# A nanobody against 6-carboxy-5,6,7,8-tetrahydropterin synthase

The target, bacterial 6-carboxy-5,6,7,8-tetrahydropterin synthase: MPYELKIETAFAAAHNLLNYCGQCENLHGHNWKIEIYVQGSELDKSGMLIDFKILKDHTNTILDVLDHTYLNELPIFTDKSPSSELIAEYIFIELEKMLSELPVQVKKIVAWESEKAAASFFR

The starting nanobody (VHH): QVQLQESGGGLVQAGGSLRLSCAASGNISGIDDMGWYRQAPGKEREFVAGIRDDRTLYADSVKGRFTISRDNAKNTVYLQMNSLKPEDTAVYYCAAHDRDLFEDYWGQGTQVTVSS

Here is the predicted structure of the unmutated complex.
């Protein structure tokens, strides 16, 4: 697919990783940087793969579920550790649903938990 | 372009209180997410507290002692810091996120020093 778009945004949330047996740590607040990659082969009449405004609006809808919450309390993480990996996977799957009627594919989601550590989800 | 102006820092004895303010100005129509971070010497900047709409979020180390609030009419966010400890000594930074433009903005920081 010859075209790829990237957007970056962030959200703040807190999490506690289940079954972590090192030094037991309390709930941690994080600011996750999120990178979103979409791809495709078809441009619209304006020469865009997808309007960045539309992509940002969909992203904001998904992140609204996560932003400023205690992730362990969300139903989407029932019996799961809300790790950066699972955060990336959740965003990927939800964005895929929102783009399902467009000739655009989600390529990869990257969730940065710090300046030096990130988790990705892609097919 | 958004500008953030912090105020309220200073020197305080352990157990004391301070109230930080952060006023936002400029093109603020898309700003719905504001918060506070801090950085002690030789450490990474860490999240302290955030507010978006009716949601508040606190780092575990300050929960129960610090309170974030916002006056939307003044586009100002406050951090009420009670029961201060020497470990709270840091430069405190105000931050804002514009969800429409996907842009982050930072203040210049204000020093908080908590003496024993």
């Amino acid at each position: 697919m010859p075209y790829e778009l990237k957007i970056e945004t962030a959200f703040a949330a807190a999490h506690n990783l289940l079954n972590y047996c090192g030094q037991c740590e309390n709930l941690h607040g994080h600011n996750w940087k999120i990178e979103i990659y979409v791809q495709g082969s078809e441009l619209d009449k304006s020469g865009m793969l997808i309007d960045f405004k539309i992509l940002k609006d969909h992203t904001n809808t998904i992140l609204d579920v996560l932003d400023h919450t205690y992730l362990n309390e969300l139903p989407i993480f029932t019996d799961k550790s809300p790790s950066s990996e699972l955060i990336a996977e959740y965003i990927f799957i939800e964005l895929e649903k929102m783009l399902s009627e467009l000739p655009v594919q989600v390529k990869k989601i990257v969730a940065w938990e710090s300046e030096k550590a990130a988790a990705s989800f892609f097919r | 372009q958004v500008q953030l102006q912090e105020s309220g820092g200073g020197l305080v004895q352990a157990g004391g209180s301070l109230r930080l303010s952060c006023a936002a100005s400029g093109n603020i129509s898309g700003i719905d997410d504001m918060g506070w971070y801090r950085q002690a010497p030789g450490k990474e900047r860490e999240f302290v507290a955030g507010i978006r709409d009716d949601r508040t979020l606190y780092a575990d180390s300050v929960k129960g002692r610090f309170t974030i609030s916002r006056d939307n009419a003044k586009n100002t966010v406050y951090l009420q810091m009670n029961s201060l400890k020497p470990e709270d000594t840091a430069v405190y930074y105000c931050a804002a996120h514009d969800r429409d433009l996907f842009e982050d903005y930072w203040g210049q920081g204000t020093q908080v020093t908590v003496s024993s």

The site spanned two target strands, around Ile7 to Ala14 and His28 to Asn31, a helix carrying Lys56, Thr59, Asn60 and Asp64, and the following loop with Asp67 and His68. The binder's CDR3 lay between the first strand and the helix, CDR2 sat around target His68, and CDR1 approached target Asp67. Numbering is sequential along each chain and follows no antibody scheme.

All structures were modelled, and each binding outcome is a prediction from the computed interface, not a measurement.

## CDR2 and the tip of CDR3

Introducing Gly50→Ser/Leu57→Ile/Phe102→Trp into the binder raised its predicted affinity, and this mutant became the current lead. Ser50 hydrogen-bonded to target His68, which glycine had only grazed, and Ile57 traded target Tyr70 for Gly29. Trp102 kept the phenylalanine's packing against target Ile7, Thr9, Lys56, Thr59 and Asn60, reached Glu8, and hydrogen-bonded to Asn60. The added hydroxyl and broader ring plausibly outweighed the loss of binder Arg55's salt bridge to target Asp64, though no swap was isolated.

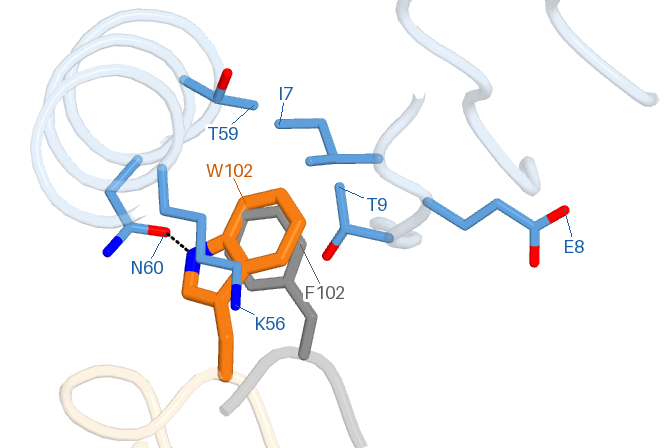
Phe102→Trp among target Ile7, Glu8, Thr9, Lys56, Thr59 and Asn60, with the old side chain gray, the new one orange and target residues blue. Here and below, any dashes link polar atoms that lie close in one sampled model; the discussion ignores those that don't recur across predictions.

The binder was next modified through Ser50→Tyr/Tyr58→Arg, and its predicted affinity fell sharply. In the current lead, Ser50 bonded to target His68, and Tyr58 paired backbone to backbone with target Gly29. The mutant could not be placed reliably, so crowding by the large ring at position 50 is only an inference.

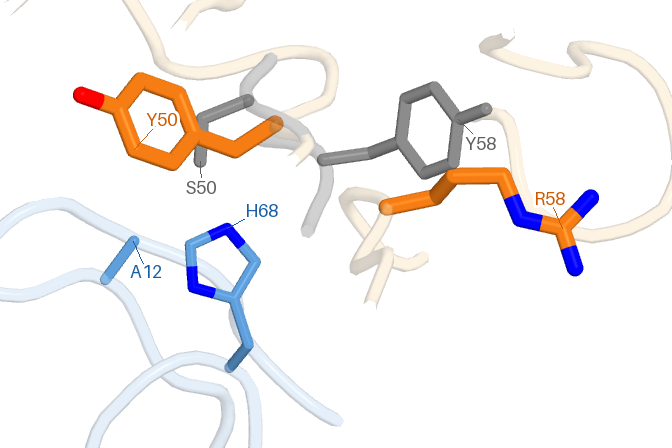
Ser50→Tyr/Tyr58→Arg with target Ala12 and His68.

With Ser50→Gly/His97→Ser/Trp102→Phe introduced, the computed affinity dropped steeply. No dependable binding mode emerged. His97 had merely brushed target Thr9, while the two reversions removed the groups suited to bonding target His68 and Asn60. The starting design had docked with Gly50 and Phe102, however, so those losses were an incomplete explanation.

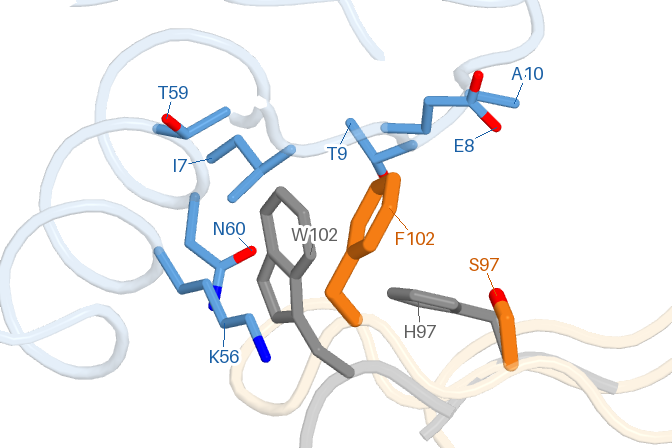
Trp102→Phe/His97→Ser laid onto the earlier design's pose, near target Ile7 to Ala10, Lys56, Thr59 and Asn60.

Ser50→Gln/Ile51→Leu was predicted to be strongly unfavorable for binding. Both original residues lay by target His68, the serine bonded and the isoleucine hardly in contact. Glutamine can also hydrogen-bond but may have been too long for this spot; the modelled complex was too uncertain to tell.

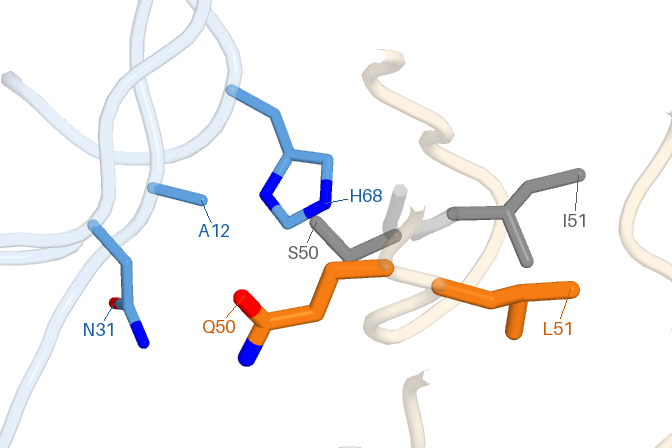
Ser50→Gln/Ile51→Leu beside target Ala12, Asn31 and His68.

Tyr58→Thr/His97→Lys appeared beneficial to modelled binding, and both swaps joined the current lead. Their own contacts did not explain the gain: Thr58 lost the backbone bond to target Gly29, and Lys97 only skimmed target Thr9 and Ala10. Nearby, binder Arg99 moved its salt bridge from target Asp64 to Asp67, so the benefit may have been indirect.

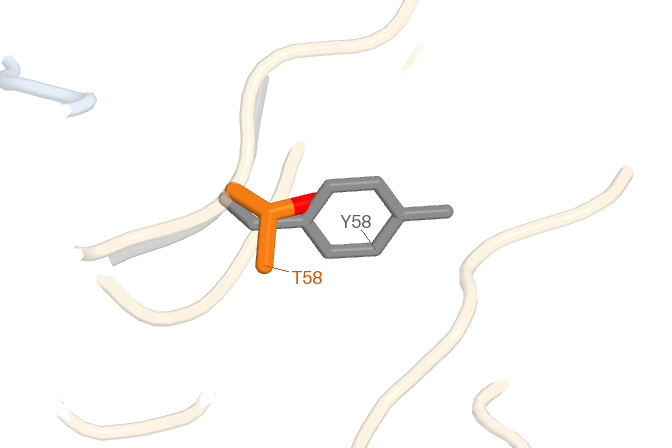
Tyr58→Thr, with no target residue close enough to be drawn.

The Ile57→Phe/Trp102→Tyr mutant was expected to bind far less tightly than the current lead. Phe57 added target Ala14 to the isoleucine's contacts, but binder Phe47 lost its packing against target Ala12 and His30. Tyr102 bonded to target Lys56 and Asn60 while giving up Thr59 and the bond that tryptophan now made to the Glu8 backbone. The new contacts apparently did not repay the old.

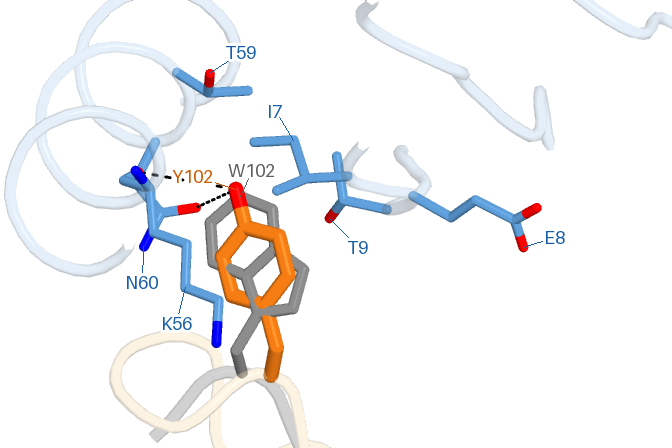
Trp102→Tyr among target Ile7, Glu8, Thr9, Lys56, Thr59 and Asn60.

## Around target Asp67 and His68

Introducing Ser50→Arg/Asp100→Arg lowered the predicted affinity. Arg50 lay against target Ala12 without the serine's bond to His68, and binder Phe47 lost its own contact with that alanine, as though displaced by the long side chain. Asp100 had been marginal to target Asn60, and Arg100 found no lasting partner.

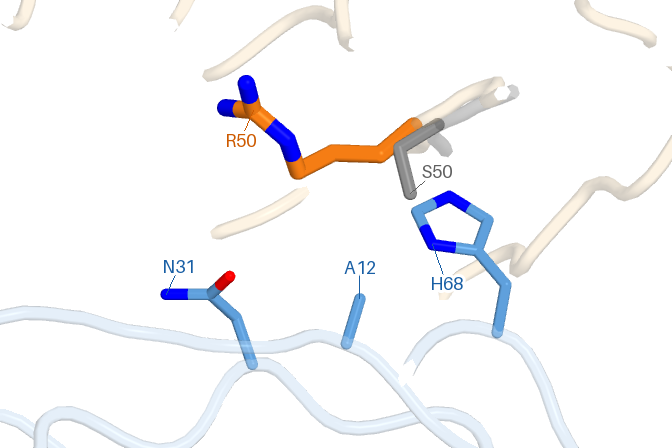
Ser50→Arg near target Ala12, Asn31 and His68.

When the binder was altered through Ser50→Trp/Arg55→Lys, its computed affinity fell a long way. Both positions had engaged target His68, Ser50 by a hydrogen bond and Arg55 by packing. No credible complex was obtained, but an indole probably overfilled the serine's space, and lysine lacks arginine's flat guanidinium group for lying against a ring.

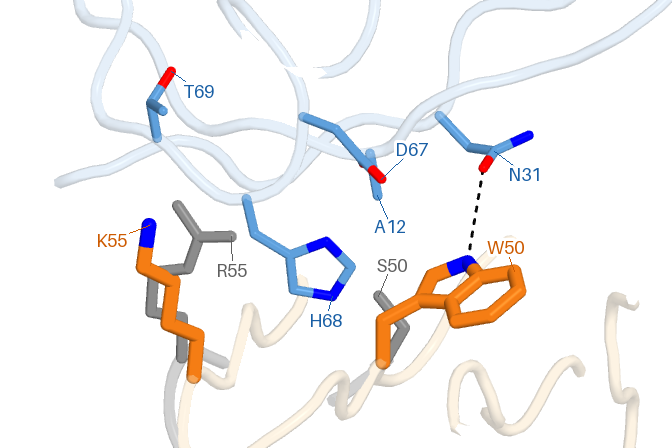
Ser50→Trp/Arg55→Lys with target Ala12, Asn31, Asp67, His68 and Thr69.

With Asp33→Arg/Ser50→Gly in place, the predicted affinity fell. Asp33 had sat near the like charge of target Asp67, whereas Arg33 formed salt bridges to both Asp64 and Asp67. Yet binder Arg52 and Arg99 each lost their bridge to target Asp67, and Gly50 lost the bond to target His68. The new arginine may have competed for an acid already well served.

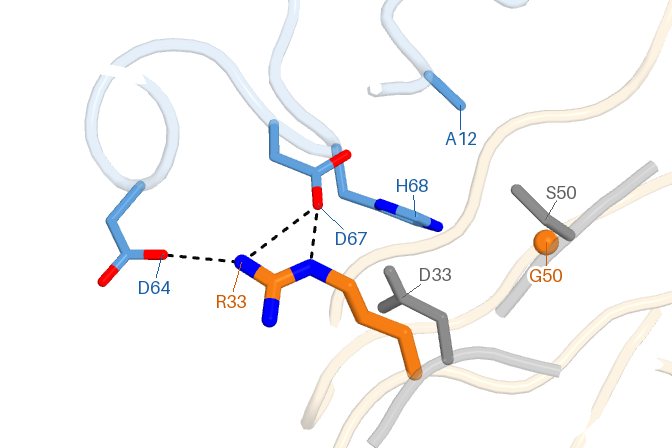
Asp33→Arg/Ser50→Gly with target Ala12, Asp64, Asp67 and His68.

## Along the target's strands and helix

Ile57→Leu/Arg99→Tyr was computed to be highly unfavorable for binding. Ile57 had covered target Ala12, Ala13, Gly29 and His68, while Arg99 linked the target's Ala10 backbone to Asp67. The mutant's placement was unresolved. Since leucine had docked at position 57 in the starting design, losing the arginine's charge and reach seemed the likelier cause.

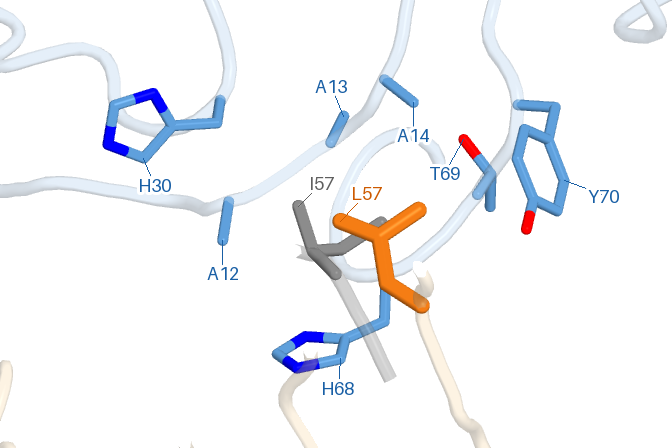
Ile57→Leu near target Ala12 to Ala14, His30 and His68 to Tyr70.

Arg99→Asn/Trp102→Phe appeared detrimental to predicted binding. Asn99 kept its main-chain bond to target Asn60 but, being short and neutral, lost the links to Ala10 and Asp67. Phe102 lost packing against target Asn60 and had no donor for the Glu8 backbone. New bonds from binder Lys97 to target Thr9 and Ala10 may have softened the loss.

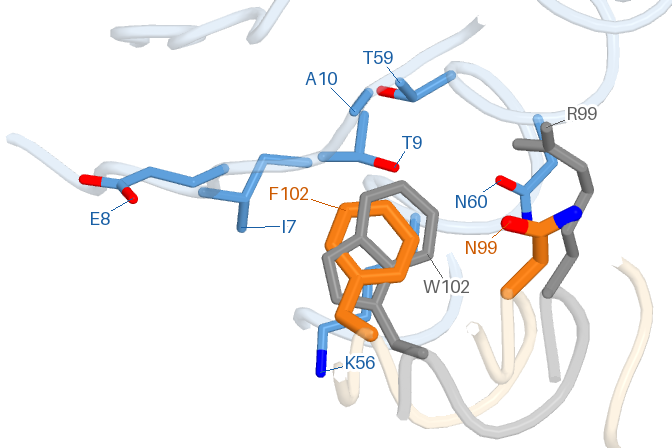
Trp102→Phe/Arg99→Asn with target Ile7 to Ala10, Lys56, Thr59 and Asn60.

The Arg55→Phe/Ile57→Gln mutant was predicted to bind much less tightly than the current lead. It gave no trustworthy arrangement to inspect. Glutamine would put a polar amide where isoleucine had covered target Ala12 and Ala13, plausibly a poor match, although replacing the arginine against target His68 could also have mattered.

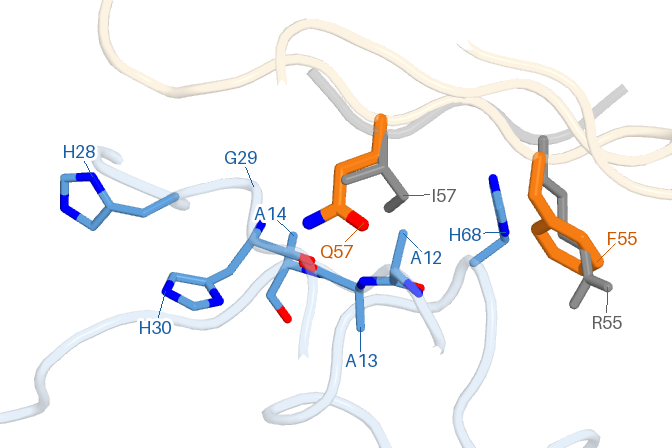
Ile57→Gln/Arg55→Phe laid onto the earlier design's pose, by target Ala12 to Ala14, His28 to His30 and His68.

Introducing Arg99→Phe/Asp100→Pro/Trp102→Tyr greatly lowered the modelled affinity. Phe99 rested against target Asn60 with none of the arginine's polar links, and Pro100 lost the aspartate's faint contact there. Tyr102 lost target Thr59, Asn60 and the Glu8 backbone bond. CDR3 seemed to have loosened its hold on both strand and helix.

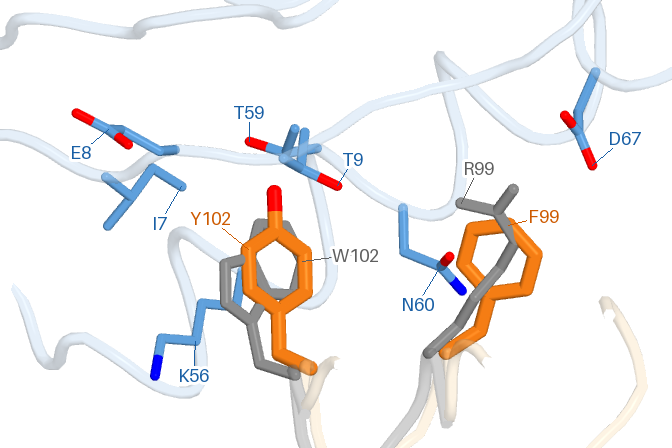
Trp102→Tyr/Arg99→Phe with target Ile7 to Thr9, Lys56, Thr59, Asn60 and Asp67.

The binder was then modified through Ser50→Gly/Trp102→Tyr, and its expected affinity fell sharply. Gly50 gave up the bond to target His68. Tyr102 bonded to target Asn60 and the Lys56 backbone but lost Thr59 packing and the Glu8 backbone bond. As before, a hydroxyl directed at the helix may have been a poor substitute for an indole bonded to the strand.

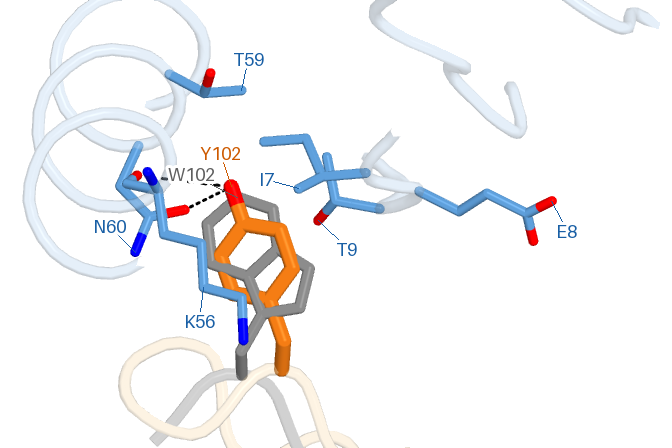
Trp102→Tyr between target Ile7 to Thr9 and Lys56, Thr59 and Asn60.

## The CDR2 edge and the loop contacts

With Thr56→Phe/Ala59→Ser introduced, the predicted affinity held roughly steady, and the current lead was kept. Before and after, position 56 only grazed target His68 and position 59 target Gly29. Both apparently lay too far out for added bulk or polarity to count.

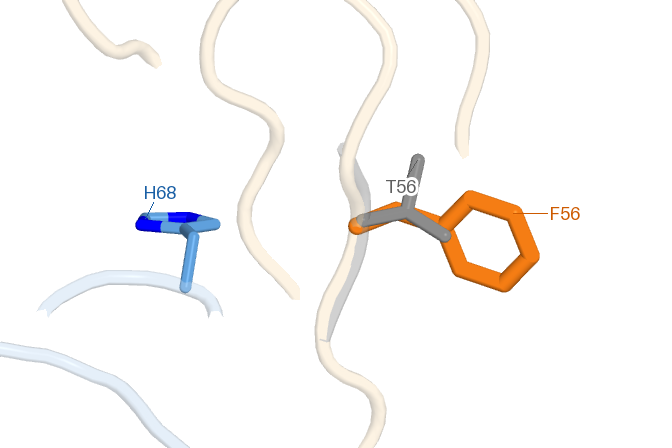
Thr56→Phe beside target His68.

Ser50→Gly/Trp102→Phe was strongly unfavorable for computed binding. Phe102 packed against the same target residues as tryptophan, but its bond to the target's Glu8 backbone was gone, as was the serine's to His68. A new main-chain bond from binder Ile51 to that histidine did not compensate. This supported Ser50 and Trp102 as a pair without dividing the credit.

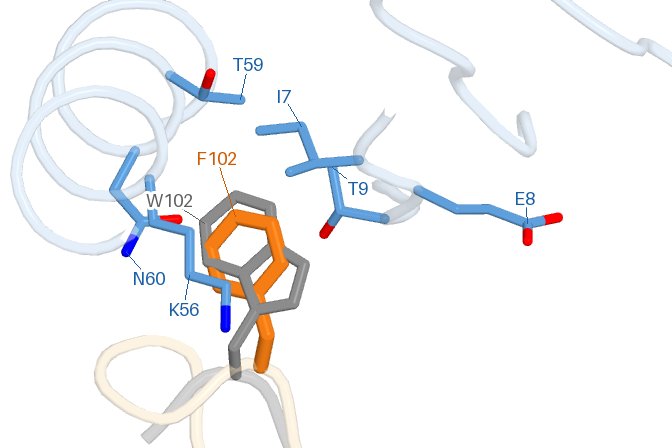
Trp102→Phe among target Ile7, Glu8, Thr9, Lys56, Thr59 and Asn60.

## The acidic end of the target helix

Asp32→Tyr/Asp33→Ser appeared beneficial to predicted binding, and this mutant became the current lead. Asp32 had lacked a stable partner, whereas Tyr32 hydrogen-bonded to target Asp64 and lay against Asp67. Ser33 hardly touched the target but removed a negative charge beside that acid. Binder Arg52 exchanged its bridge to target Asp67 for bonds to the Asp64 and Asp67 backbones. Both added contact and eased repulsion could have helped.

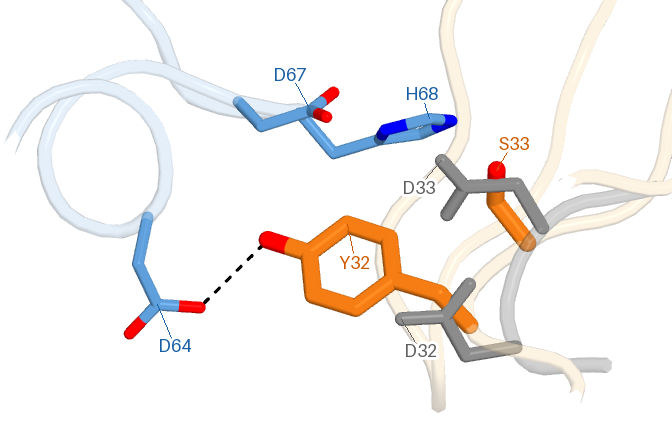
Asp32→Tyr/Asp33→Ser with target Asp64, Asp67 and His68.

The Arg52→His/Arg99→Ser mutant was expected to bind far more weakly than the current lead. His52 still lay against target His68 but lost its links to Asp64 and Asp67. Ser99 kept only the main-chain bond to target Asn60, giving up Thr9, Ala10, Leu63 and Asp67. The shorter side chains presumably lacked the reach and charge this acidic patch favored.

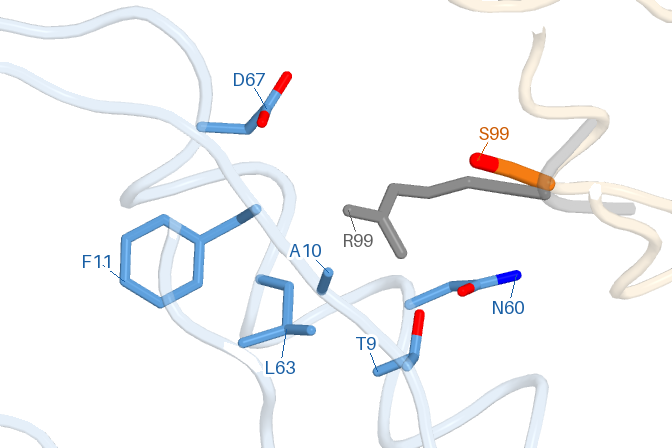
Arg99→Ser with target Thr9, Ala10, Phe11, Asn60, Leu63 and Asp67.

Introducing Arg55→Gly/Arg99→Leu cut the predicted affinity severely. No reliable complex was modelled. Glycine removed the side chain that had leaned on target His68, and leucine could reproduce neither the arginine's side-chain hydrogen bonds nor its salt bridge to target Asp67. Either loss may have contributed.

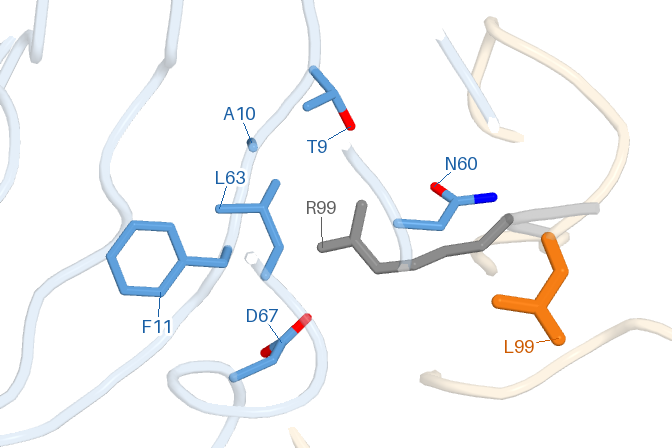
Arg99→Leu laid onto the earlier design's pose, near target Thr9 to Phe11, Asn60, Leu63 and Asp67.

## The whole interface

The best design carried Asp32→Tyr/Asp33→Ser/Gly50→Ser/Leu57→Ile/Tyr58→Thr/His97→Lys/Phe102→Trp. It was predicted to bind far better than the starting nanobody, with a confidently modelled interface.

Its sequence: QVQLQESGGGLVQAGGSLRLSCAASGNISGIYSMGWYRQAPGKEREFVASIRDDRTITADSVKGRFTISRDNAKNTVYLQMNSLKPEDTAVYYCAAKDRDLWEDYWGQGTQVTVSS

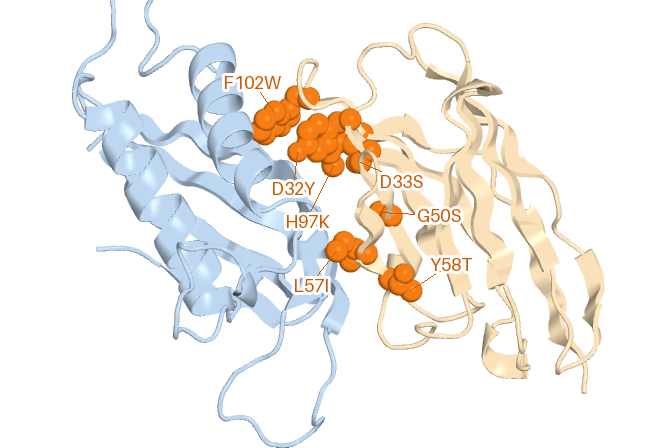
The whole final complex, with the target pale blue, the binder pale orange and side chains that differ from the start as orange spheres.

The predictions favored a binder with tryptophan at 102, packed between the target's strand and helix and bonded to its Glu8 backbone, and a small hydroxyl at 50 for target His68. They favored long, positive side chains at 52 and 99 for target Asp64 and Asp67, with binder Arg55 retained against the histidine. Binder Ile57 and framework Phe47 supplied nonpolar cover around target Ala12, and neutral Tyr32 and Ser33 suited the acidic patch better than aspartates. Binder Thr58 and Lys97 helped together for reasons that remained unclear.

Because every mutant combined swaps, these preferences are inferences. The predictions argued against glycine or bulky residues at binder position 50, smaller rings at 102, and any tested replacement of Ile57 or Arg99. They also discouraged adding a salt bridge or hydrogen bond at the expense of those already in place.